Side chain replacements in a nanobody against a tail tape measure chaperone

The target was the tail tape measure chaperone protein from Caudoviricetes.

Target sequence: MKKQTKSFSIDLIIDGKKRKFTKKGVKVKTMRSILKYYRDMEEMTEAMARGEKVDDLAVLDSMIVLLVEIFEMPEVTFEAIENSIELEDISTILENILGTIMGVDESKEA

Starting nanobody, numbered sequentially along the chain: EVQLVESGGGLVQPGGSLTLSCAASGFSFRLLFMAWYRQAPGKKRELVAGVLLMMFTYYMDSVKGRFTISRDNAKNSVYLQMNSLRAEDTAVYYCAARPLGSENSDKLYWGQGTLVTVSS

Predicted structure:
């Protein structure tokens, strides 16, 4: 029996105050959203590699939407994320959360 | 404005390793995509590796498994770890970046380049 479900969190500014939102695990429908996100981003990365135009705002919006879908909380909204998280931080925050959800094993060669 | 400064190039034997670094400055821009390109004499500049955001990487086929691209959030920097180097990897390596919010979404900013020579 595995008891390795780790929590993950996001810090948002709600009504001028910093609040932390914590969750463990995700539903199957959220995993589908995650896999679609990966596919879409891989396609965009390959398009950029070919020198094709890519809509930068679509990339940013996809990250924000996925965070909303992962947390599924009334306070974790598109606008709250957009207003709370610095641009250079959002990818790292999402990556850390996805690493937790996907069950990254910390025990190897570490 | 965005300024990209590469470092880490040099002379190395086949099978050797080098780490290239690129530091971005230009305090009004946030970088969406960072990449390494290379250009050998008489050849067209080609994309070697790229990273979108912090986690979506691309590698040209000939470097997969040998090269690793990574970014450092806090330093606005991108790195290229080059292992198992071959003579065909000899080129000037250029850092490139695409800031978020560019009016021209296909515009890249370029560094000055750093020379990598792989020779016996």

Every structure and binding outcome here came from computation, not from experiment.

The first step changed the binder's Phe56 to Asn in CDR2, and the model rated the result less likely to bind. The phenyl ring had rested against target Tyr37, Tyr38 and Met41. With the small, polar asparagine, the nanobody could not be placed reliably, which suggested that this helical patch needed a nonpolar partner.

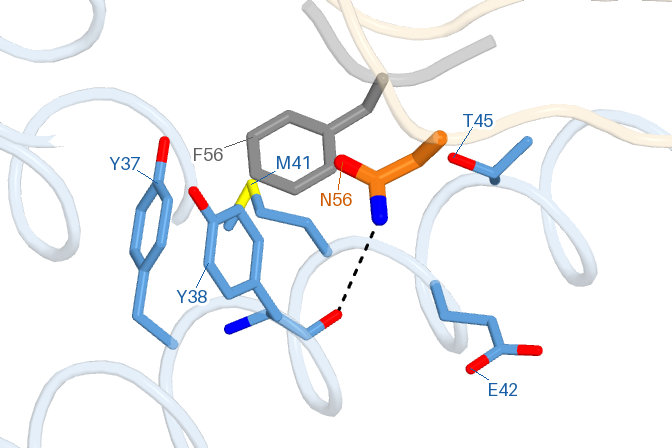
Phe56 to Asn near target Tyr37, Tyr38 and Met41, with the old side chain gray, the new one orange and target residues blue. Each close-up shows one of several predicted models, with close polar atoms joined by dashes; the text goes by what most predictions agree on, which may be fewer bonds.

Ser28 to Ile, in CDR1, made the starting design more likely to bind, by the model. Neither side chain held a steady contact with the target, although binder Phe56 picked up target Thr45. The contacts offered no direct explanation. Ile28 was carried into the running best.

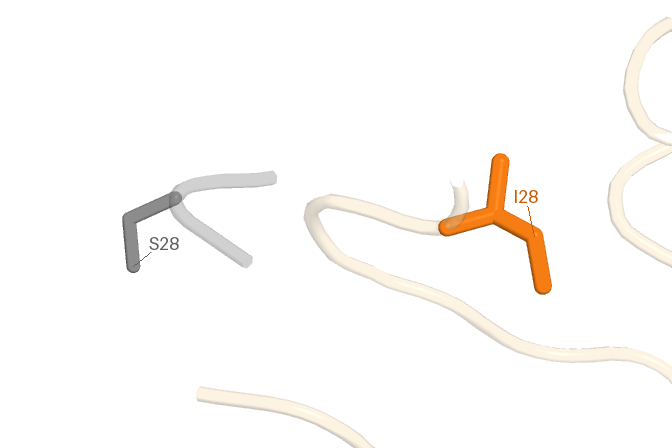
Ser28 to Ile, with the old binder laid onto the new pose and no target residue near enough to draw.

The next step combined Phe29 to Tyr and Leu32 to Asp in CDR1 with Leu53 to Val in CDR2. Binding was predicted to be less likely than for the running best. Tyr29 settled against target Leu87, but Asp32 gave up the leucine's packing on target Met48 and Val59, and Val53 kept target Met41 while losing Val59 and Met63. Thinner nonpolar packing was a plausible cause, though no single replacement could be blamed.

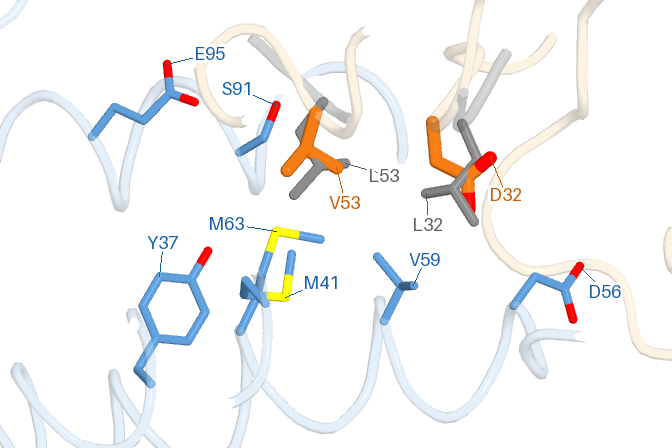
Leu53 to Val and Leu32 to Asp, with target Met41, Asp56, Val59 and Met63.

A milder replacement, Leu32 to Ile alone, also came out less likely to bind in the model. Both isomers touched target Met48 and Val59, and binder Arg98 gained a contact with that methionine, so the contacts did not explain the decline.

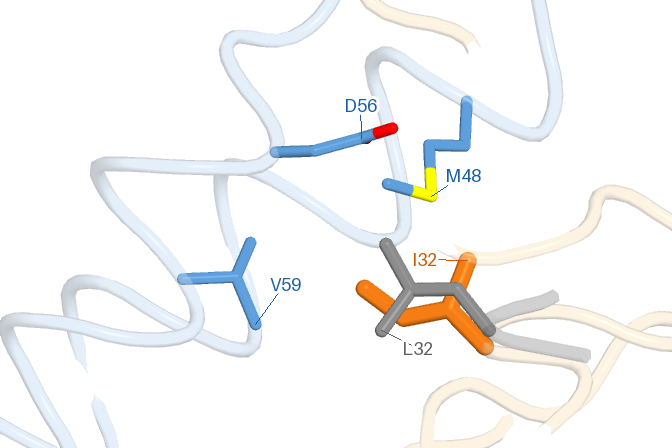
Leu32 to Ile beside target Met48, Asp56 and Val59.

Phe56 to Ile came together with Arg98 to Pro and Ser105 to Lys in CDR3, and the modelled chance of binding fell. Ile56 reached target Glu42 but lost Tyr37 and Thr45. Arg98 had formed a salt bridge with target Asp56 and a hydrogen bond to the backbone of Val54, whereas proline, with no charge or donor, merely leaned on that valine. A new backbone hydrogen bond between Lys105 and target Lys53 apparently did not compensate.

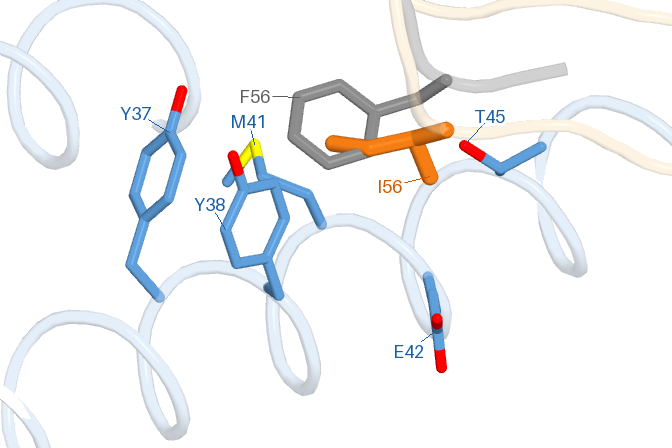
Phe56 to Ile among target Tyr37, Tyr38, Met41, Glu42 and Thr45.

Met55 to Arg and Tyr58 to His in CDR2, with Gly101 to Phe in CDR3, gave a design the model judged more likely to bind. Arg55 lost the methionine's contact with target Tyr38 but formed a salt bridge with Glu95. His58 touched target Glu46 as well as Ala49. Phe101 kept the glycine's backbone hydrogen bond to target Asp56 and laid its ring against Leu60 and Leu87. Both the charge pairing and the added nonpolar cover could have helped, and all three replacements joined the running best.

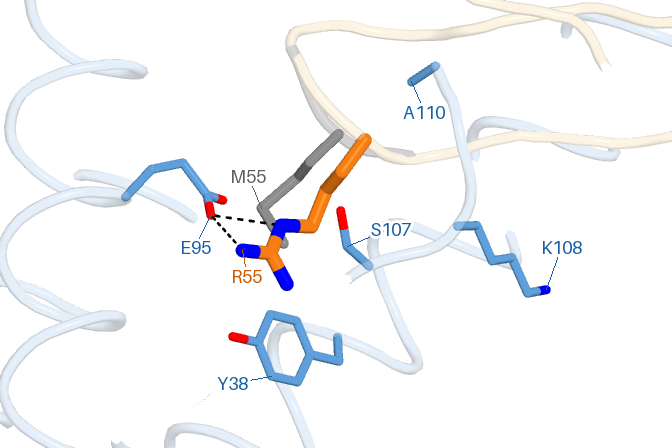
Met55 to Arg with target Tyr38, Glu95 and Ala110.

With Leu32 to Ser in CDR1 and Met54 to Ala in CDR2, predicted binding became more likely. By then Leu32 had no steady target contact, and serine made none either. Ala54 stayed against target Glu95, added Glu109 and formed a backbone-to-backbone hydrogen bond with Ala110, perhaps because a smaller side chain let the end of the target chain approach. Binder Asp106 also gained a salt bridge with target Lys53. Both replacements were kept.

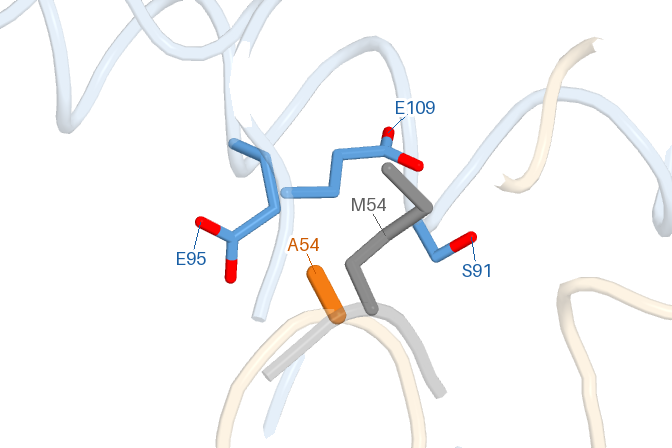
Met54 to Ala near target Ser91, Glu95 and Glu109.

Leu100 to Tyr, in CDR3, was less likely to bind than this new running best, by the model. Tyrosine hydrogen-bonded to the backbone of target Asp56 but lost the leucine's contact with Val59. The salt bridges to target Glu95 and Lys53 also disappeared, as did binder Phe56's contact with target Tyr37, so the larger ring may have shifted the whole fit.

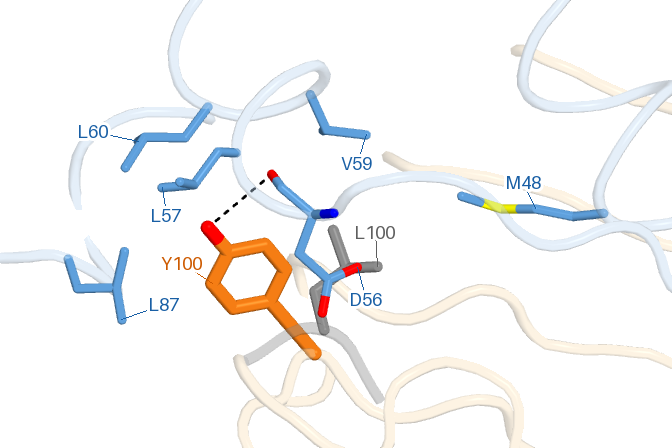
Leu100 to Tyr with target Asp56, Val59 and Leu60.

The following step made Ala54 to Asn, Phe101 to Arg and Asp106 to Ala, lowering the computed likelihood of binding. Asn54 only grazed target Glu95 and Glu109 and lacked the bond to Ala110. Arg101 kept the backbone bond to target Asp56 but no longer covered Leu57, Leu60 and Leu87, a greasy patch ill suited to a charge. Ala106 could not form a salt bridge with target Lys53. Any of these losses could have mattered.

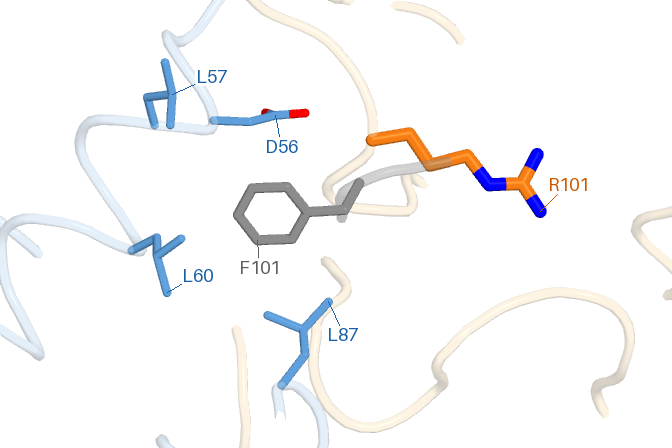
Phe101 to Arg beside target Asp56, Leu57, Leu60 and Leu87.

Pairing Arg30 to Leu in CDR1 with Phe56 to Tyr left the nanobody less likely to bind, according to the model. Leu30 traded a hydrogen bond to target Thr92 for packing against Ser91 and Thr92. Tyr56, just a hydroxyl larger than phenylalanine, held target Tyr38, Met41 and Thr45 but lost Tyr37, as isoleucine had.

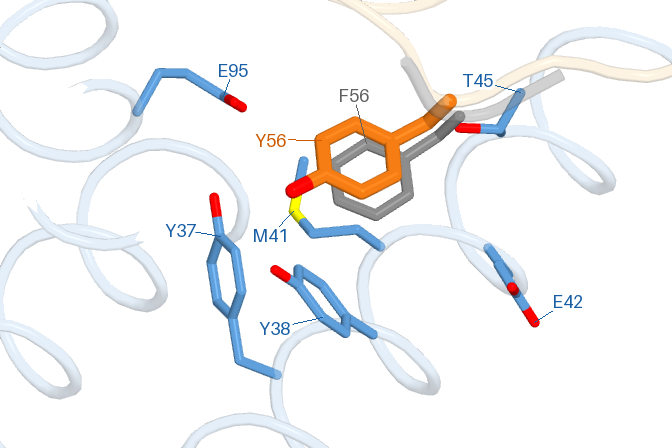
Phe56 to Tyr among target Tyr37, Tyr38, Met41 and Thr45.

Arg30 to Thr, Ala54 to Arg and Phe101 to His together were predicted to be about as likely to bind as the running best, which stayed in place. Thr30 hydrogen-bonded with target Glu88 and Ser91 in place of Thr92, and Arg54 took over from binder Arg55 in the salt bridge to target Glu95. His101 only brushed target Asp56 and Leu87. Gains and losses may have cancelled.

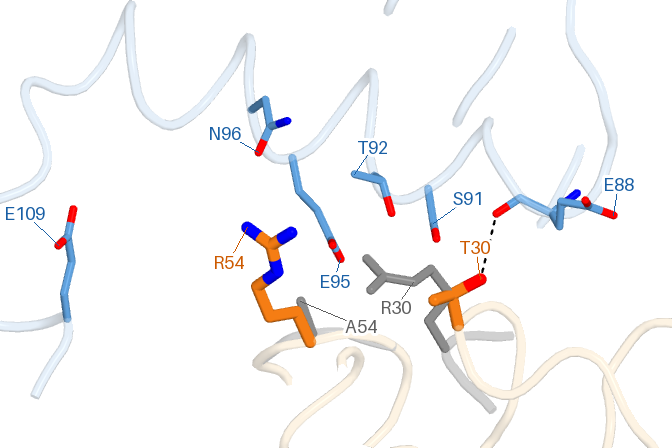
Ala54 to Arg and Arg30 to Thr, with target Glu88, Ser91, Thr92 and Glu95.

On its own, Arg55 to Tyr left the modelled likelihood of binding essentially unchanged and was not kept. Tyrosine lay against target Glu95 where arginine had formed a salt bridge, suggesting that packing could stand in for this charge pair.

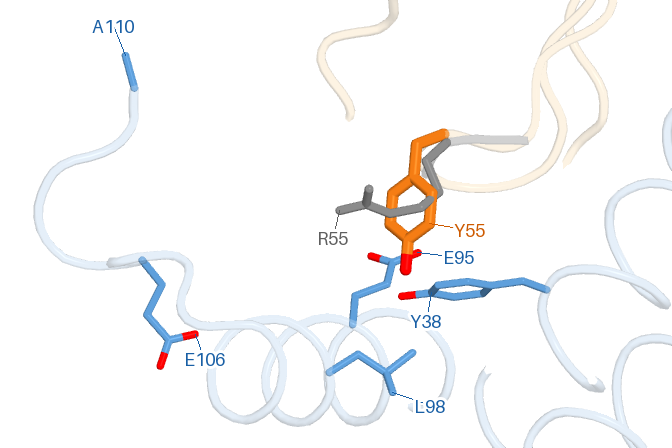
Arg55 to Tyr near target Tyr38, Glu95 and Leu98.

Phe56 to Ile and Thr57 to Tyr in CDR2, along with Arg98 to Asn, made binding far less likely in the model. Tyr57 gained a hydrogen bond to the backbone of target Lys108 and a contact with Ala110. However, Ile56 again lost target Tyr37 and Thr45, and the short, neutral Asn98 kept target Met48 without the bonds to Val54 and Asp56. Weakening two separate anchors probably outweighed the new contacts.

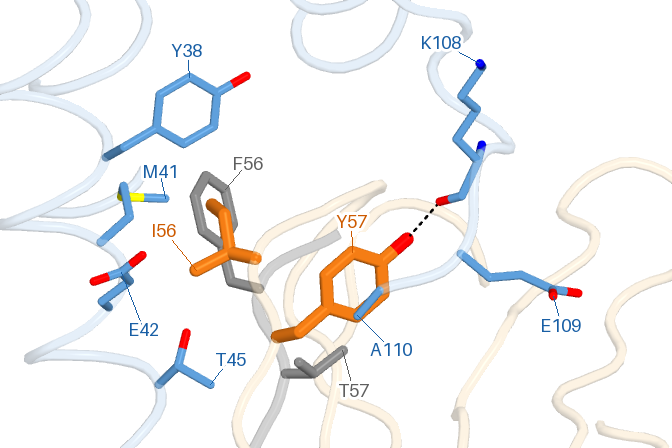
Phe56 to Ile and Thr57 to Tyr, with target Tyr38, Met41, Lys108 and Ala110.

The model found Phe56 to Gly less likely to bind than the running best. Glycine made a backbone hydrogen bond to target Thr45, but had no side chain to cover Tyr37, Tyr38 and Met41. As a lone replacement, it pointed to the value of the ring itself.

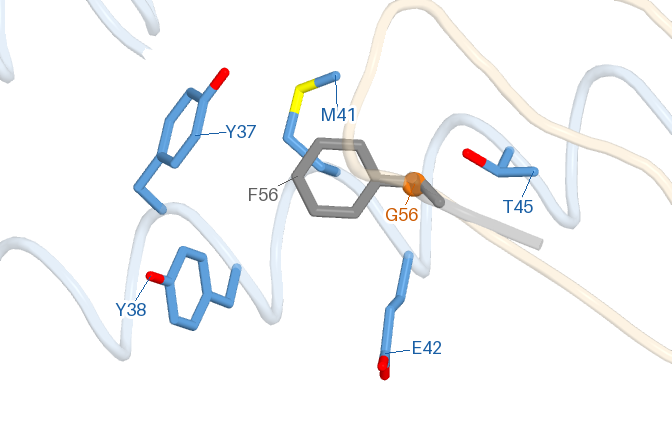
Phe56 to Gly beside target Tyr37, Tyr38, Met41 and Thr45.

Leu31 to Phe in CDR1, with Arg98 to Leu and Ser102 to Asn in CDR3, produced a variant predicted to be far less likely to bind. Phe31 extended from target Leu87 to Met63 and Ile90, while Asn102, like serine, hardly met target Asp56. Leu98 preserved the contact with target Met48 but could supply neither of arginine's polar bonds. That loss was a likely contributor, though binder Asp106 also lost its salt bridge.

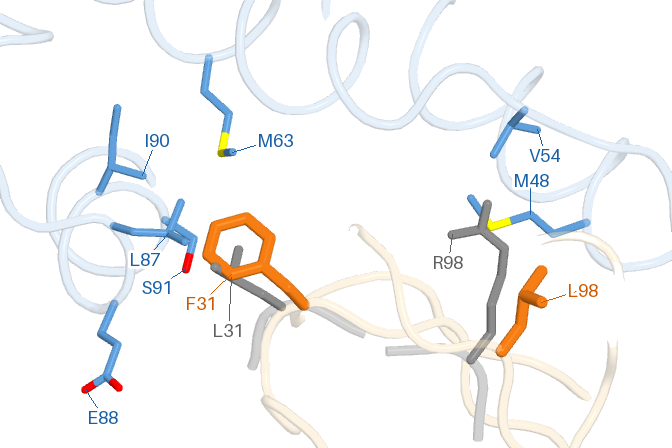
Leu31 to Phe and Arg98 to Leu, with target Met48, Val54, Met63, Leu87 and Ile90.

After Phe33 to Ala in CDR1, the nanobody was much less likely to bind, by the model. The ring had spanned target Thr45, Met48 and Ala49, and alanine reached only Met48. Binder Phe56 and His58 also lost their contacts with target Thr45 and Ala49, respectively, so Phe33 seemed to help seat its neighbours along the helix.

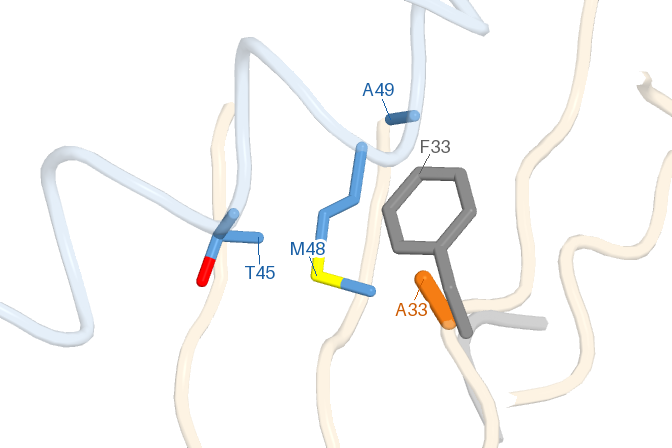
Phe33 to Ala facing target Thr45, Met48 and Ala49.

Leu53 to Tyr sharply reduced the predicted likelihood of binding. Tyrosine touched more of the target, adding Val59, Met63 and Ser91 to Met41. Yet binder Ala54 lost its packing on target Glu95, binder Arg55 lost its salt bridge, and binder Phe56 left target Tyr37. The bulky ring may have gained its contacts by displacing the rest of CDR2.

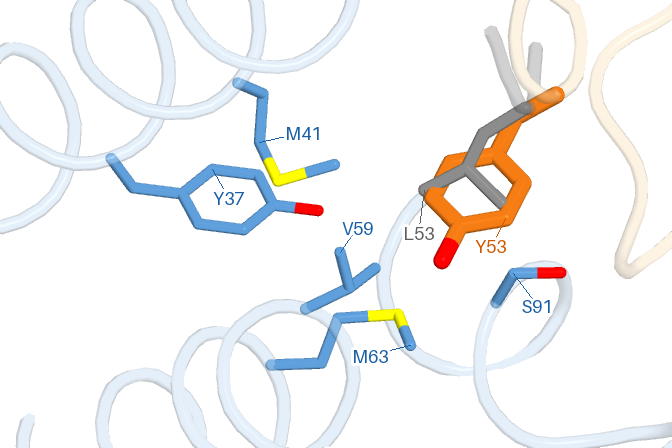
Leu53 to Tyr among target Tyr37, Met41, Val59, Met63 and Ser91.

The best design overall carried Ser28 to Ile, Leu32 to Ser, Met54 to Ala, Met55 to Arg, Tyr58 to His and Gly101 to Phe. The model placed it confidently and rated it far more likely to bind than the start.

Final sequence: EVQLVESGGGLVQPGGSLTLSCAASGFIFRLSFMAWYRQAPGKKRELVAGVLLARFTHYMDSVKGRFTISRDNAKNSVYLQMNSLRAEDTAVYYCAARPLFSENSDKLYWGQGTLVTVSS

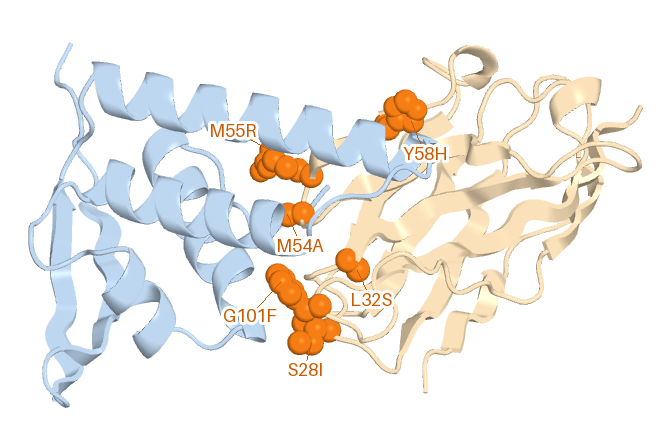
The final complex, with the target pale blue, the binder pale orange and side chains that differ from the start as orange spheres.

Against this target, the predictions favored a nonpolar core on the helix running from Tyr37 to Ala49, with phenylalanines at binder positions 33 and 56 and a medium-sized leucine at 53. In CDR3 they favored Leu100 against target Val59 and Arg98 bonded to target Asp56 and Val54, although Arg98 was only ever replaced alongside other residues.

The favored combinations also put a nonpolar ring at binder position 101 over the target's leucine patch, and a small residue at 54 beside the end of the target chain. Binder position 55 accepted either arginine or tyrosine against target Glu95. The predictions argued against shrinking the core rings, removing the positive charge at 98, or putting tyrosine at 53 or 100, where new contacts came at the expense of existing ones.